# Fitting a nanobody to a DUF952 protein

How does a binder grip a surface that mixes oily side chains, charged groups and exposed backbone? Nonpolar groups favor snug burial, while polar groups need partners to replace the water they lose. A nanobody faces this problem on our target, a DUF952 domain-containing protein from Streptomyces.

Target sequence: MIFHVVPLDDWLLAPDRPYSPRVLAEGGFIPCTAYESQALAIADTRFREAVGPVMTLMIDEHRLDARLRWEPSPQIYGRINRSAVAGMLEVERDHEGRALALAVWS

Starting nanobody: QVQLVESGGGLVQPGGSLRLSCVASGFTSINYLDNWFRQAPGKEREFVAGVLSRGGRTYYADSVKGRFTVSRDDAKNTVYLQMNSLKPEDTGVYYCKRVDIIDGKGLWGQGTQVTVSS

Folding the sequences together gives this model.
């Protein structure tokens, strides 16, 4: 199980297609984390300005269509097929956008 | 059959209040986001407020913070938008949208007109 932080609005934008974040177009891969604590830290540092919900995708690496490499953190070289998402964690944020915890949505 | 029905729109003077309702029926998912959007003539549909099905956390556009409150009544399967201190710039058609956050499938309501005019 690997983790990737997304604004929920971005995840929902084109639900008929594999997920393709801006970071993929700009850097050629999607950075992920091996642990929830790392995902929470990313949400706290990079997503404070998000207006809507911020989620952490729970990605089953065995369902991924794109190539996955560990360098040393997991990096996805392509779009994320939505069938690879086993669940989501909601990033609980305070009124300043600080990420406090991950809430299970399973 | 899956359905969202908005109601509660109308004509109101600036500074007035309205409460919109969105009644949901036929949904089986428990993992959803309920949003209110609005659209003024000649403009794109814009986000107003939203509430997640779990935890009840609410989210607001900057233009409505402190004036509007979104809430849910799970027993009635209804989402509300309480609009206070209304301004002419709040005029538009208000839509509710429910989205299953796992598969991304969503449904729009038909909309309800809000007109703020002196």
């Amino acid at each position: 199980m690997i983790f990737h932080v997304v604004p929920l609005d971005d995840w929902l934008l084109a639900p008929d297609r594999p997920y393709s974040p801006r970071v993929l177009a700009e850097g050629g891969f999607i950075p992920c984390t091996a642990y929830e604590s790392q995902a929470l830290a990313i949400a706290d540092t990079r997503f404070r300005e998000a207006v809507g919900p911020v989620m952490t995708l729970m990605i089953d690496e065995h369902r991924l269509d794109a190539r996955l490499r560990w360098e040393p953190s997991p990096q996805i070289y392509g779009r994320i097929n939505r069938s690879a998402v086993a669940g989501m964690l909601e990033v609980e944020r305070d009124h300043e956008g600080r990420a406090l915890a991950l809430a299970v949505w399973s | 059959q899956v359905q969202l029905v908005e109601s509660g729109g109308g004509l109101v003077q600036p500074g007035g209040s309205l409460r919109l309702s969105c009644v949901a029926s036929g949904f089986t998912s428990i993992n959803y986001l309920d949003n209110w959007f609005r659209q003024a003539p000649g403009k794109e549909r814009e986000f107003v407020a939203g509430v997640l099905s779990r935890g009840g956390r609410t989210y607001y556009a900057d233009s409505v913070k402190g004036r509007f409150t979104v809430s849910r009544d799970d027993a009635k399967n209804t989402v509300y938008l309480q609009m206070n201190s209304l301004k002419p710039e709040d005029t538009g058609v208000y839509y509710c949208k429910r989205v299953d956050i796992i598969d991304g499938k969503g449904l729009w309501g038909q909309g309800t007109q809000v007109t703020v005019s002196s």

All structures and outcomes here are computed from models of the interface, not measured. Numbering runs sequentially along each chain, with no antibody scheme. Each step mutates the template, the best nanobody so far, and is compared with it. Target residues are always marked as such.

## p.Asn31Tyr and p.Ile102Val

Q: Asn31 in CDR1 rests on target Trp105, and Ile102 in CDR3 on target Met88. What follows from enlarging the first and trimming the second?

A: The pair scores below the template. No reliable binding arrangement emerges, so neither mutation can be singled out.

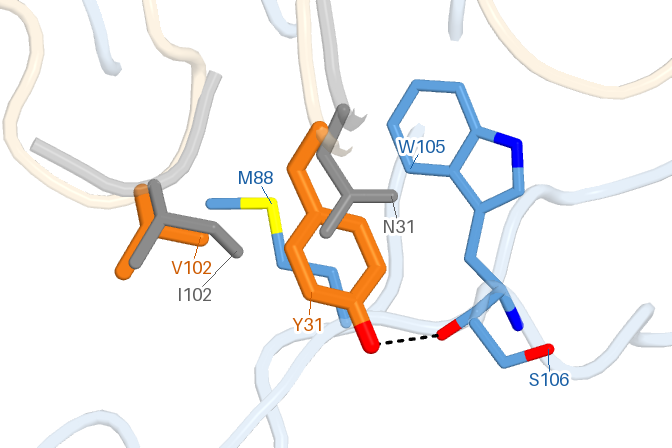
p.Asn31Tyr and p.Ile102Val near target Met88 and Trp105, with old side chains gray, new ones orange and target residues blue. Each close-up shows one of several predicted models, with close polar atoms joined by dashes; the description keeps to bonds found in a majority of the models.

## p.Leu52Pro

Q: Leu52 in CDR2 lies against target Pro53, Glu90 and Trp105. How does proline fare here?

A: Computed binding goes down, and the nanobody's placement becomes uncertain. Proline has less reach and restricts the backbone, and either could unsettle the loop.

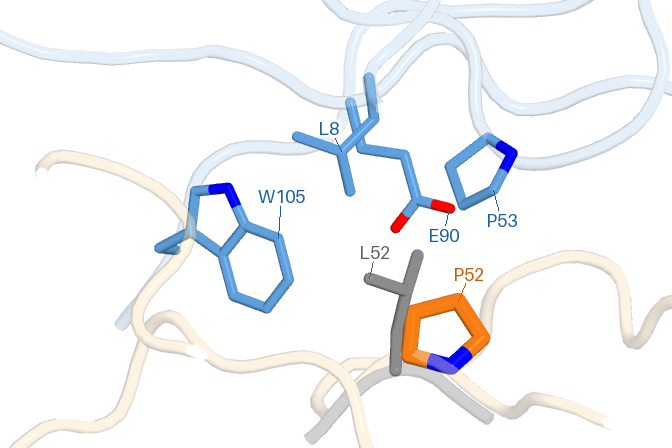
p.Leu52Pro with target Leu8, Pro53, Glu90 and Trp105.

## p.Val99Asn

Q: Val99 in CDR3 touches Leu12 on a target helix. What does a polar amide do in its place?

A: It brings a predicted gain and enters the template. Asn99 still touches the same leucine, so the contacts leave the gain unexplained.

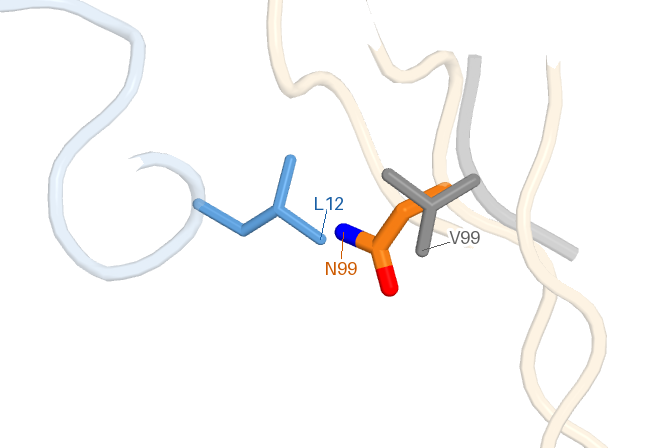
p.Val99Asn beside target Leu12.

## p.Arg54Met, p.Ile101Met, p.Ile102Phe and p.Gly104Met

Q: Arg54 in CDR2 lies on target Trp105 and hydrogen-bonds to its backbone. In CDR3, Ile101 meets target Leu8, Met88 and Trp105, and its backbone bonds to target Trp11. Ile102 touches target Met88, while Gly104 grazes target Leu12 and Pro15. What if all four become large and nonpolar?

A: The predicted loss is large, with no dependable model of the complex. Crowding around CDR3 or the removal of arginine's hydrogen-bond donors could be responsible.

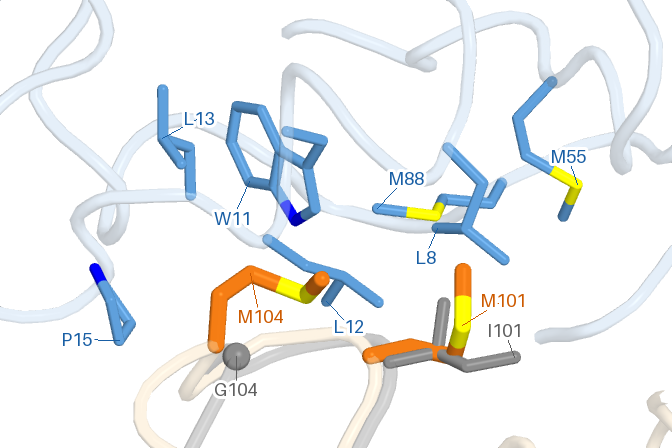
p.Ile101Met and p.Gly104Met laid onto the template's pose, near target Leu8, Trp11, Leu12, Pro15 and Met88.

## p.Arg54Leu and p.Gly104Asp

Q: Arg54 bonds to target Trp105, and Gly104 skims target Leu12 and Pro15. How do leucine and aspartate compare?

A: They score far below the template, and the docking is unresolved. Leucine's side chain cannot hydrogen-bond, and aspartate adds charge near nonpolar residues. Either may matter.

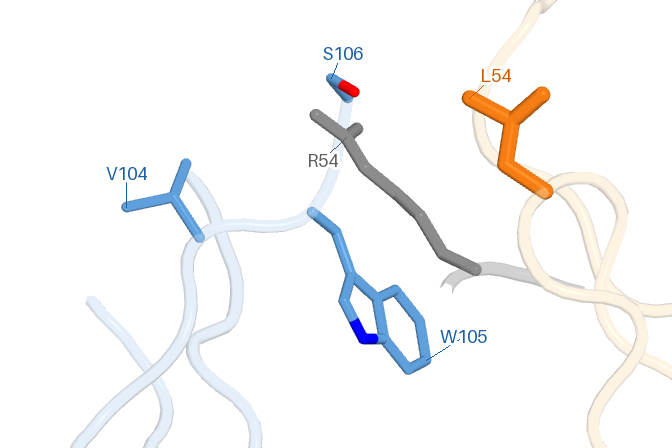
p.Arg54Leu near target Val104, Trp105 and Ser106.

## p.Arg54Phe, p.Asp100Glu, p.Ile102Leu and p.Gly104Glu

Q: Here a ring replaces Arg54 at target Trp105, and leucine replaces Ile102 at target Met88. Asp100 and Gly104, both brushing target Leu12, become glutamates. What results?

A: Computed binding drops steeply, leaving no trustworthy pose. Every loss of the charge at 54 has come with a replacement of Gly104, so their effects remain entangled.

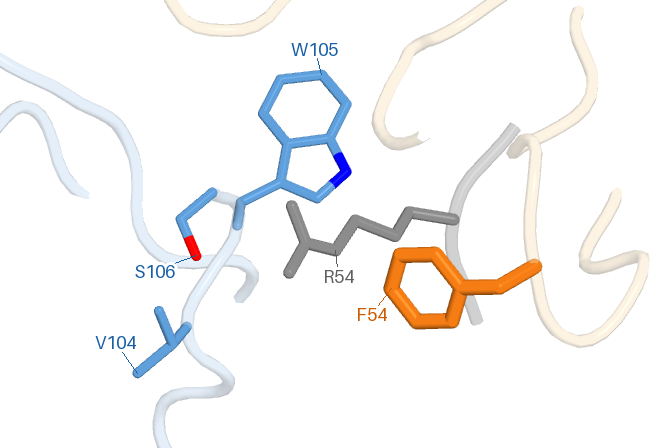
p.Arg54Phe with target Val104, Trp105 and Ser106.

## p.Arg54Lys

Q: Arg54 both lies on and bonds to target Trp105. Does a different positive side chain matter?

A: Computed binding is essentially level, and the template keeps arginine. Lys54 preserves the packing without the hydrogen bond, suggesting that this bond is dispensable here.

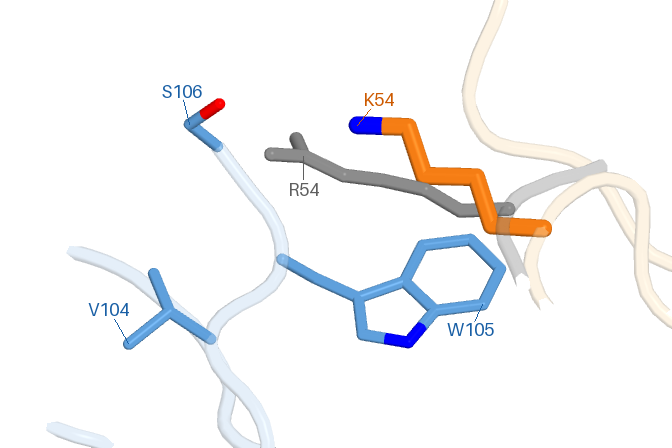
p.Arg54Lys beside target Val104, Trp105 and Ser106.

## p.Leu52Phe and p.Lys105Pro

Q: Leu52 sits against target Pro53, Glu90 and Trp105, while Lys105 in CDR3 hardly reaches target Pro15. What do two rings do?

A: They are predicted to diminish binding greatly, and the model settles on no clear arrangement. Phenylalanine may be too bulky, or proline may distort CDR3.

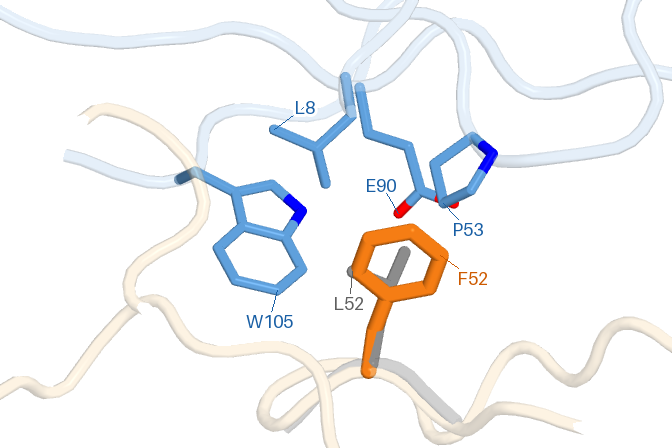
p.Leu52Phe laid onto the template's pose, among target Leu8, Pro53, Glu90 and Trp105.

## p.Tyr59Phe and p.Asn99Ser

Q: Tyr59 in CDR2 covers target Gly52 and Pro53 and hydrogen-bonds to target Glu90. Asn99 touches target Leu12. What if one loses its hydroxyl and the other shrinks?

A: The modelled interaction holds about steady, and the template stands. Both keep their packing. The bond to target Glu90 disappears, perhaps offset by a new one from Ile102's backbone to target Trp11.

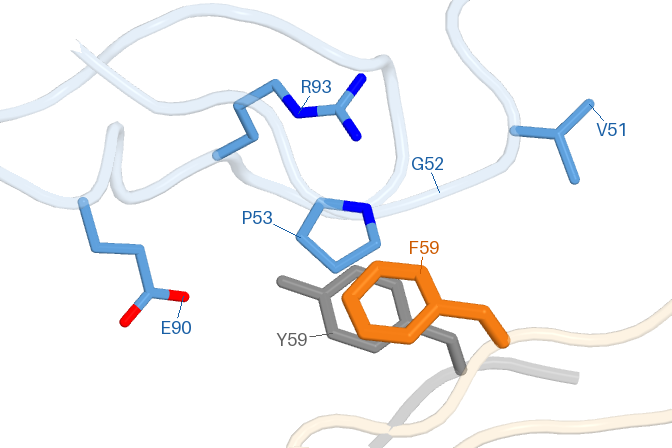
p.Tyr59Phe near target Gly52, Pro53 and Glu90.

## p.Asn31Arg, p.Tyr32Asp, p.Tyr59Asp and p.Ile101Val

Q: Asn31 touches target Trp105, which Tyr32 only grazes. Tyr59 covers target Gly52 and Pro53, and Ile101 meets target Leu8, Met88 and Trp105. How do three charges and a shorter side chain fare?

A: A large predicted loss follows, without a credible pose. Asp59 is one suspect, since it removes a ring and puts negative charge near target Glu90.

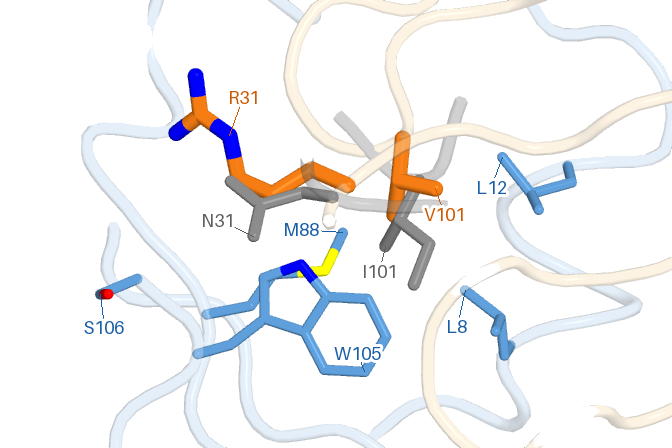
p.Ile101Val and p.Asn31Arg with target Leu8, Leu12, Met88 and Trp105.

## p.Ile101Val and p.Ile102Met

Q: Ile101 and Ile102 share target Met88, and Ile101 also reaches target Leu8, Trp11 and Trp105. What if the first shortens and the second loses its branch?

A: The modelled interaction gets stronger, and both mutations join the template. Val101 keeps all those partners, and Met102 stays on target Met88. Flexible methionine may fit better beside a smaller neighbor, though neither mutation is tested alone.

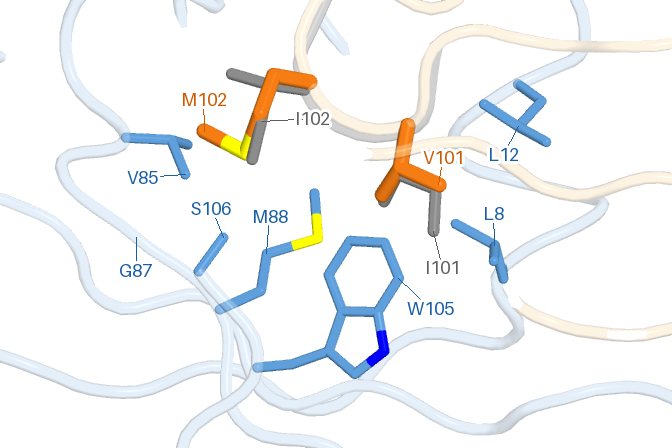
p.Ile101Val and p.Ile102Met near target Leu8, Gly87, Met88 and Trp105.

## p.Arg54Lys with Val101 and Met102 in place

Q: Arg54 still rests on target Trp105 and bonds to its backbone. What does lysine do in this template?

A: It is predicted to boost binding and is carried forward. Lys54 keeps both kinds of contact, and its own backbone now bonds to that tryptophan too. The mutation was neutral earlier, so the revised CDR3 may allow CDR2 to seat differently.

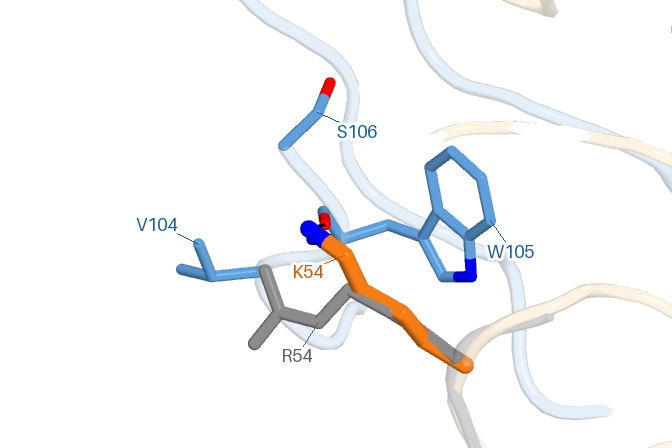
p.Arg54Lys with target Val104, Trp105 and Ser106.

## p.Tyr59Trp

Q: Tyr59 covers target Gly52 and Pro53 and bonds to target Glu90. What does a broader ring offer?

A: Computed binding goes down. Trp59 keeps the packing but drops the hydrogen bond. Framework Phe47 leaves target Val51 and Leu52 leaves target Glu90, although Met102's backbone gains a bond to target Trp11. With these neighbors, the larger ring may displace useful contacts.

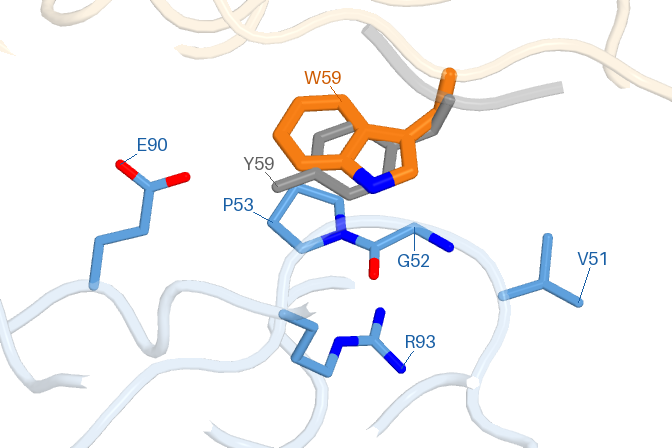
p.Tyr59Trp beside target Val51, Gly52, Pro53 and Glu90.

## p.Leu52Ile, p.Arg57Lys, p.Tyr59Asn and p.Gly104Ala

Q: In CDR2, Leu52 and Tyr59 share target Pro53, and Arg57 forms salt bridges with target Glu90 and Glu92. Gly104 skims target Leu12 and Pro15. What comes of changing all four?

A: The variant scores far below the template and cannot be placed with confidence. Losing the ring at 59 may contribute, but so may the other mutations.

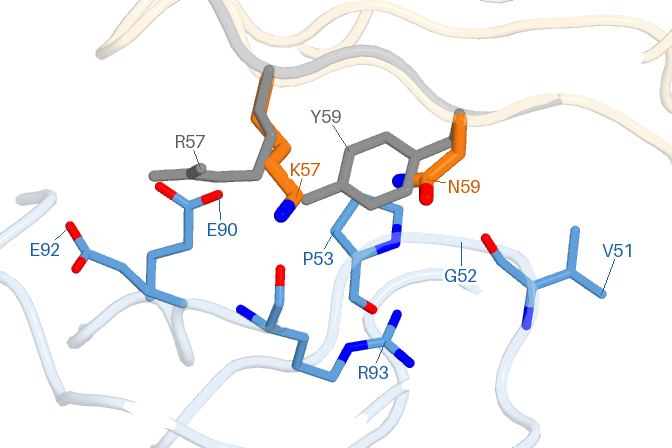
p.Tyr59Asn and p.Arg57Lys laid onto the template's pose, near target Pro53, Glu90 and Glu92.

## p.Leu52Ile, p.Lys54Arg, p.Met102Ile and p.Asp103Ser

Q: Leu52 and Lys54 both meet target Trp105, Met102 lies on target Gly87 and Met88, and Asp103 in CDR3 brushes target Pro15. What if two reversions accompany two other mutations?

A: The modelled interaction gets much weaker. Ile52 keeps leucine's partners, but Arg54 bonds to the backbone of target Val104 instead of Trp105. Ile102 loses target Gly87 while bonding to target Trp11, and Leu33 gains target Pro53. Undoing earlier gains probably explains part of the loss.

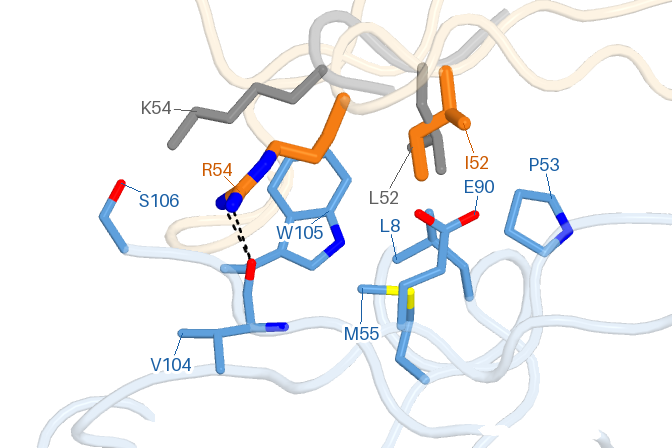
p.Leu52Ile and p.Lys54Arg with target Pro53, Glu90, Val104 and Trp105.

## p.Asp103Ser

Q: Asp103 scarcely reaches target Pro15. Does removing its charge count?

A: Predicted binding hardly moves, and aspartate stays. Ser103 merely grazes target Pro15 and Arg82, as befits a position on the rim.

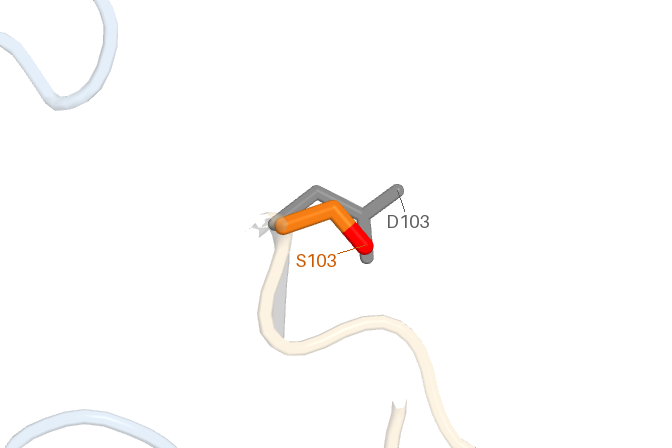
p.Asp103Ser, with no target residue close enough to be drawn.

## p.Leu33Val, p.Arg57Leu, p.Tyr59Trp and p.Asp103Ser

Q: Leu33 in CDR1 touches target Leu8, Arg57 pairs with target Glu90 and Glu92, Tyr59 covers target Gly52 and Pro53, and Asp103 skirts target Pro15. How does this less polar set compare?

A: It scores above the template, and all four mutations are kept. Val33 holds target Leu8. Leu57 trades the salt bridges for target Pro53, Trp59 extends to target Val51, and Met102 reaches target Val85. Phe47 again leaves target Val51, and Leu52 leaves target Glu90. Tryptophan alone was a predicted loss, so its new neighbors may help it fit.

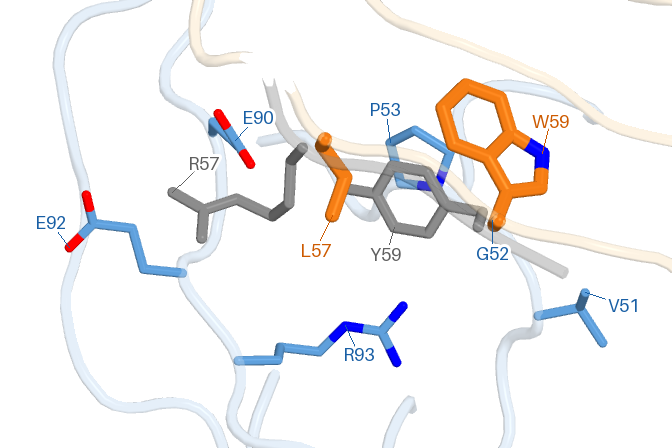
p.Tyr59Trp and p.Arg57Leu near target Val51, Gly52, Pro53, Glu90 and Glu92.

## p.Leu52Ile and p.Trp59Tyr

Q: Leu52 contacts target Pro53 and Trp105, and Trp59 spans target Val51, Gly52 and Pro53. What do an isomer and the original ring do?

A: Computed binding falls sharply, so the template is unchanged. Ile52 keeps its partners, but Tyr59 misses target Val51. Lys54 loses its hydrogen bonds to target Trp105, while Met102's backbone gains one to target Trp11. Isoleucine's branch near the backbone may shift CDR2, though its effect is never isolated.

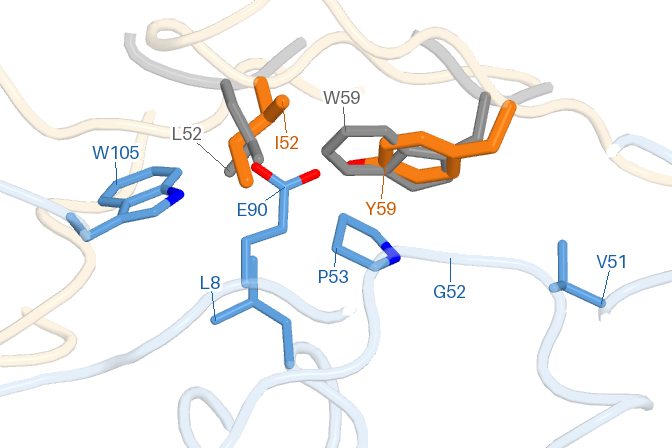
p.Leu52Ile and p.Trp59Tyr with target Val51, Gly52, Pro53 and Trp105.

## What this target wants

The best design carries p.Leu33Val, p.Arg54Lys, p.Arg57Leu, p.Tyr59Trp, p.Val99Asn, p.Ile101Val, p.Ile102Met and p.Asp103Ser. It scores far above the start, with a confidently predicted interface.

Final nanobody: QVQLVESGGGLVQPGGSLRLSCVASGFTSINYVDNWFRQAPGKEREFVAGVLSKGGLTWYADSVKGRFTVSRDDAKNTVYLQMNSLKPEDTGVYYCKRNDVMSGKGLWGQGTQVTVSS

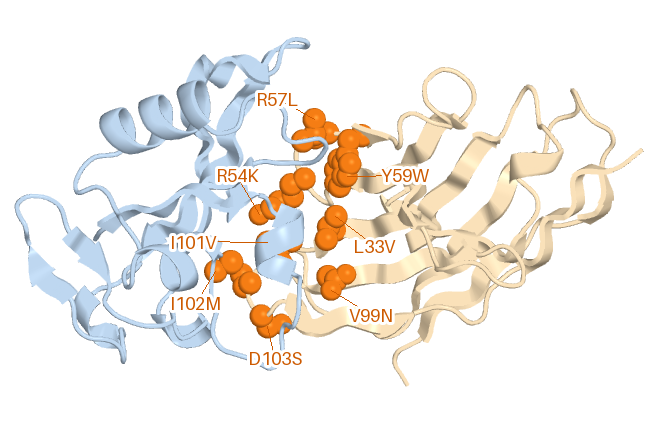
The final complex, with the target pale blue, the nanobody pale orange and side chains that differ from the start as orange spheres.

The predictions favor nonpolar packing backed by hydrogen bonds involving the backbone. Target Trp105 is the hub, met by Asn31, Leu52, Lys54 and Val101, with lysine supplying both packing and hydrogen bonding. Compact Val33 and Val101 cover target Leu8, flexible Met102 lies along target Val85, Gly87 and Met88, and Asn99 suits target Leu12. The target loop from Val51 to Pro53 takes an aromatic ring at 59, with tryptophan favored only alongside its accompanying mutations, including Leu57. Salt bridges to target Glu90 and Glu92 appear dispensable in that setting.

The models disfavor proline at 52. They also score poorly every variant that otherwise replaces Leu52, removes the positive charge at 54, makes 59 small and polar, or enlarges Gly104, although these warnings all rest on combined mutations.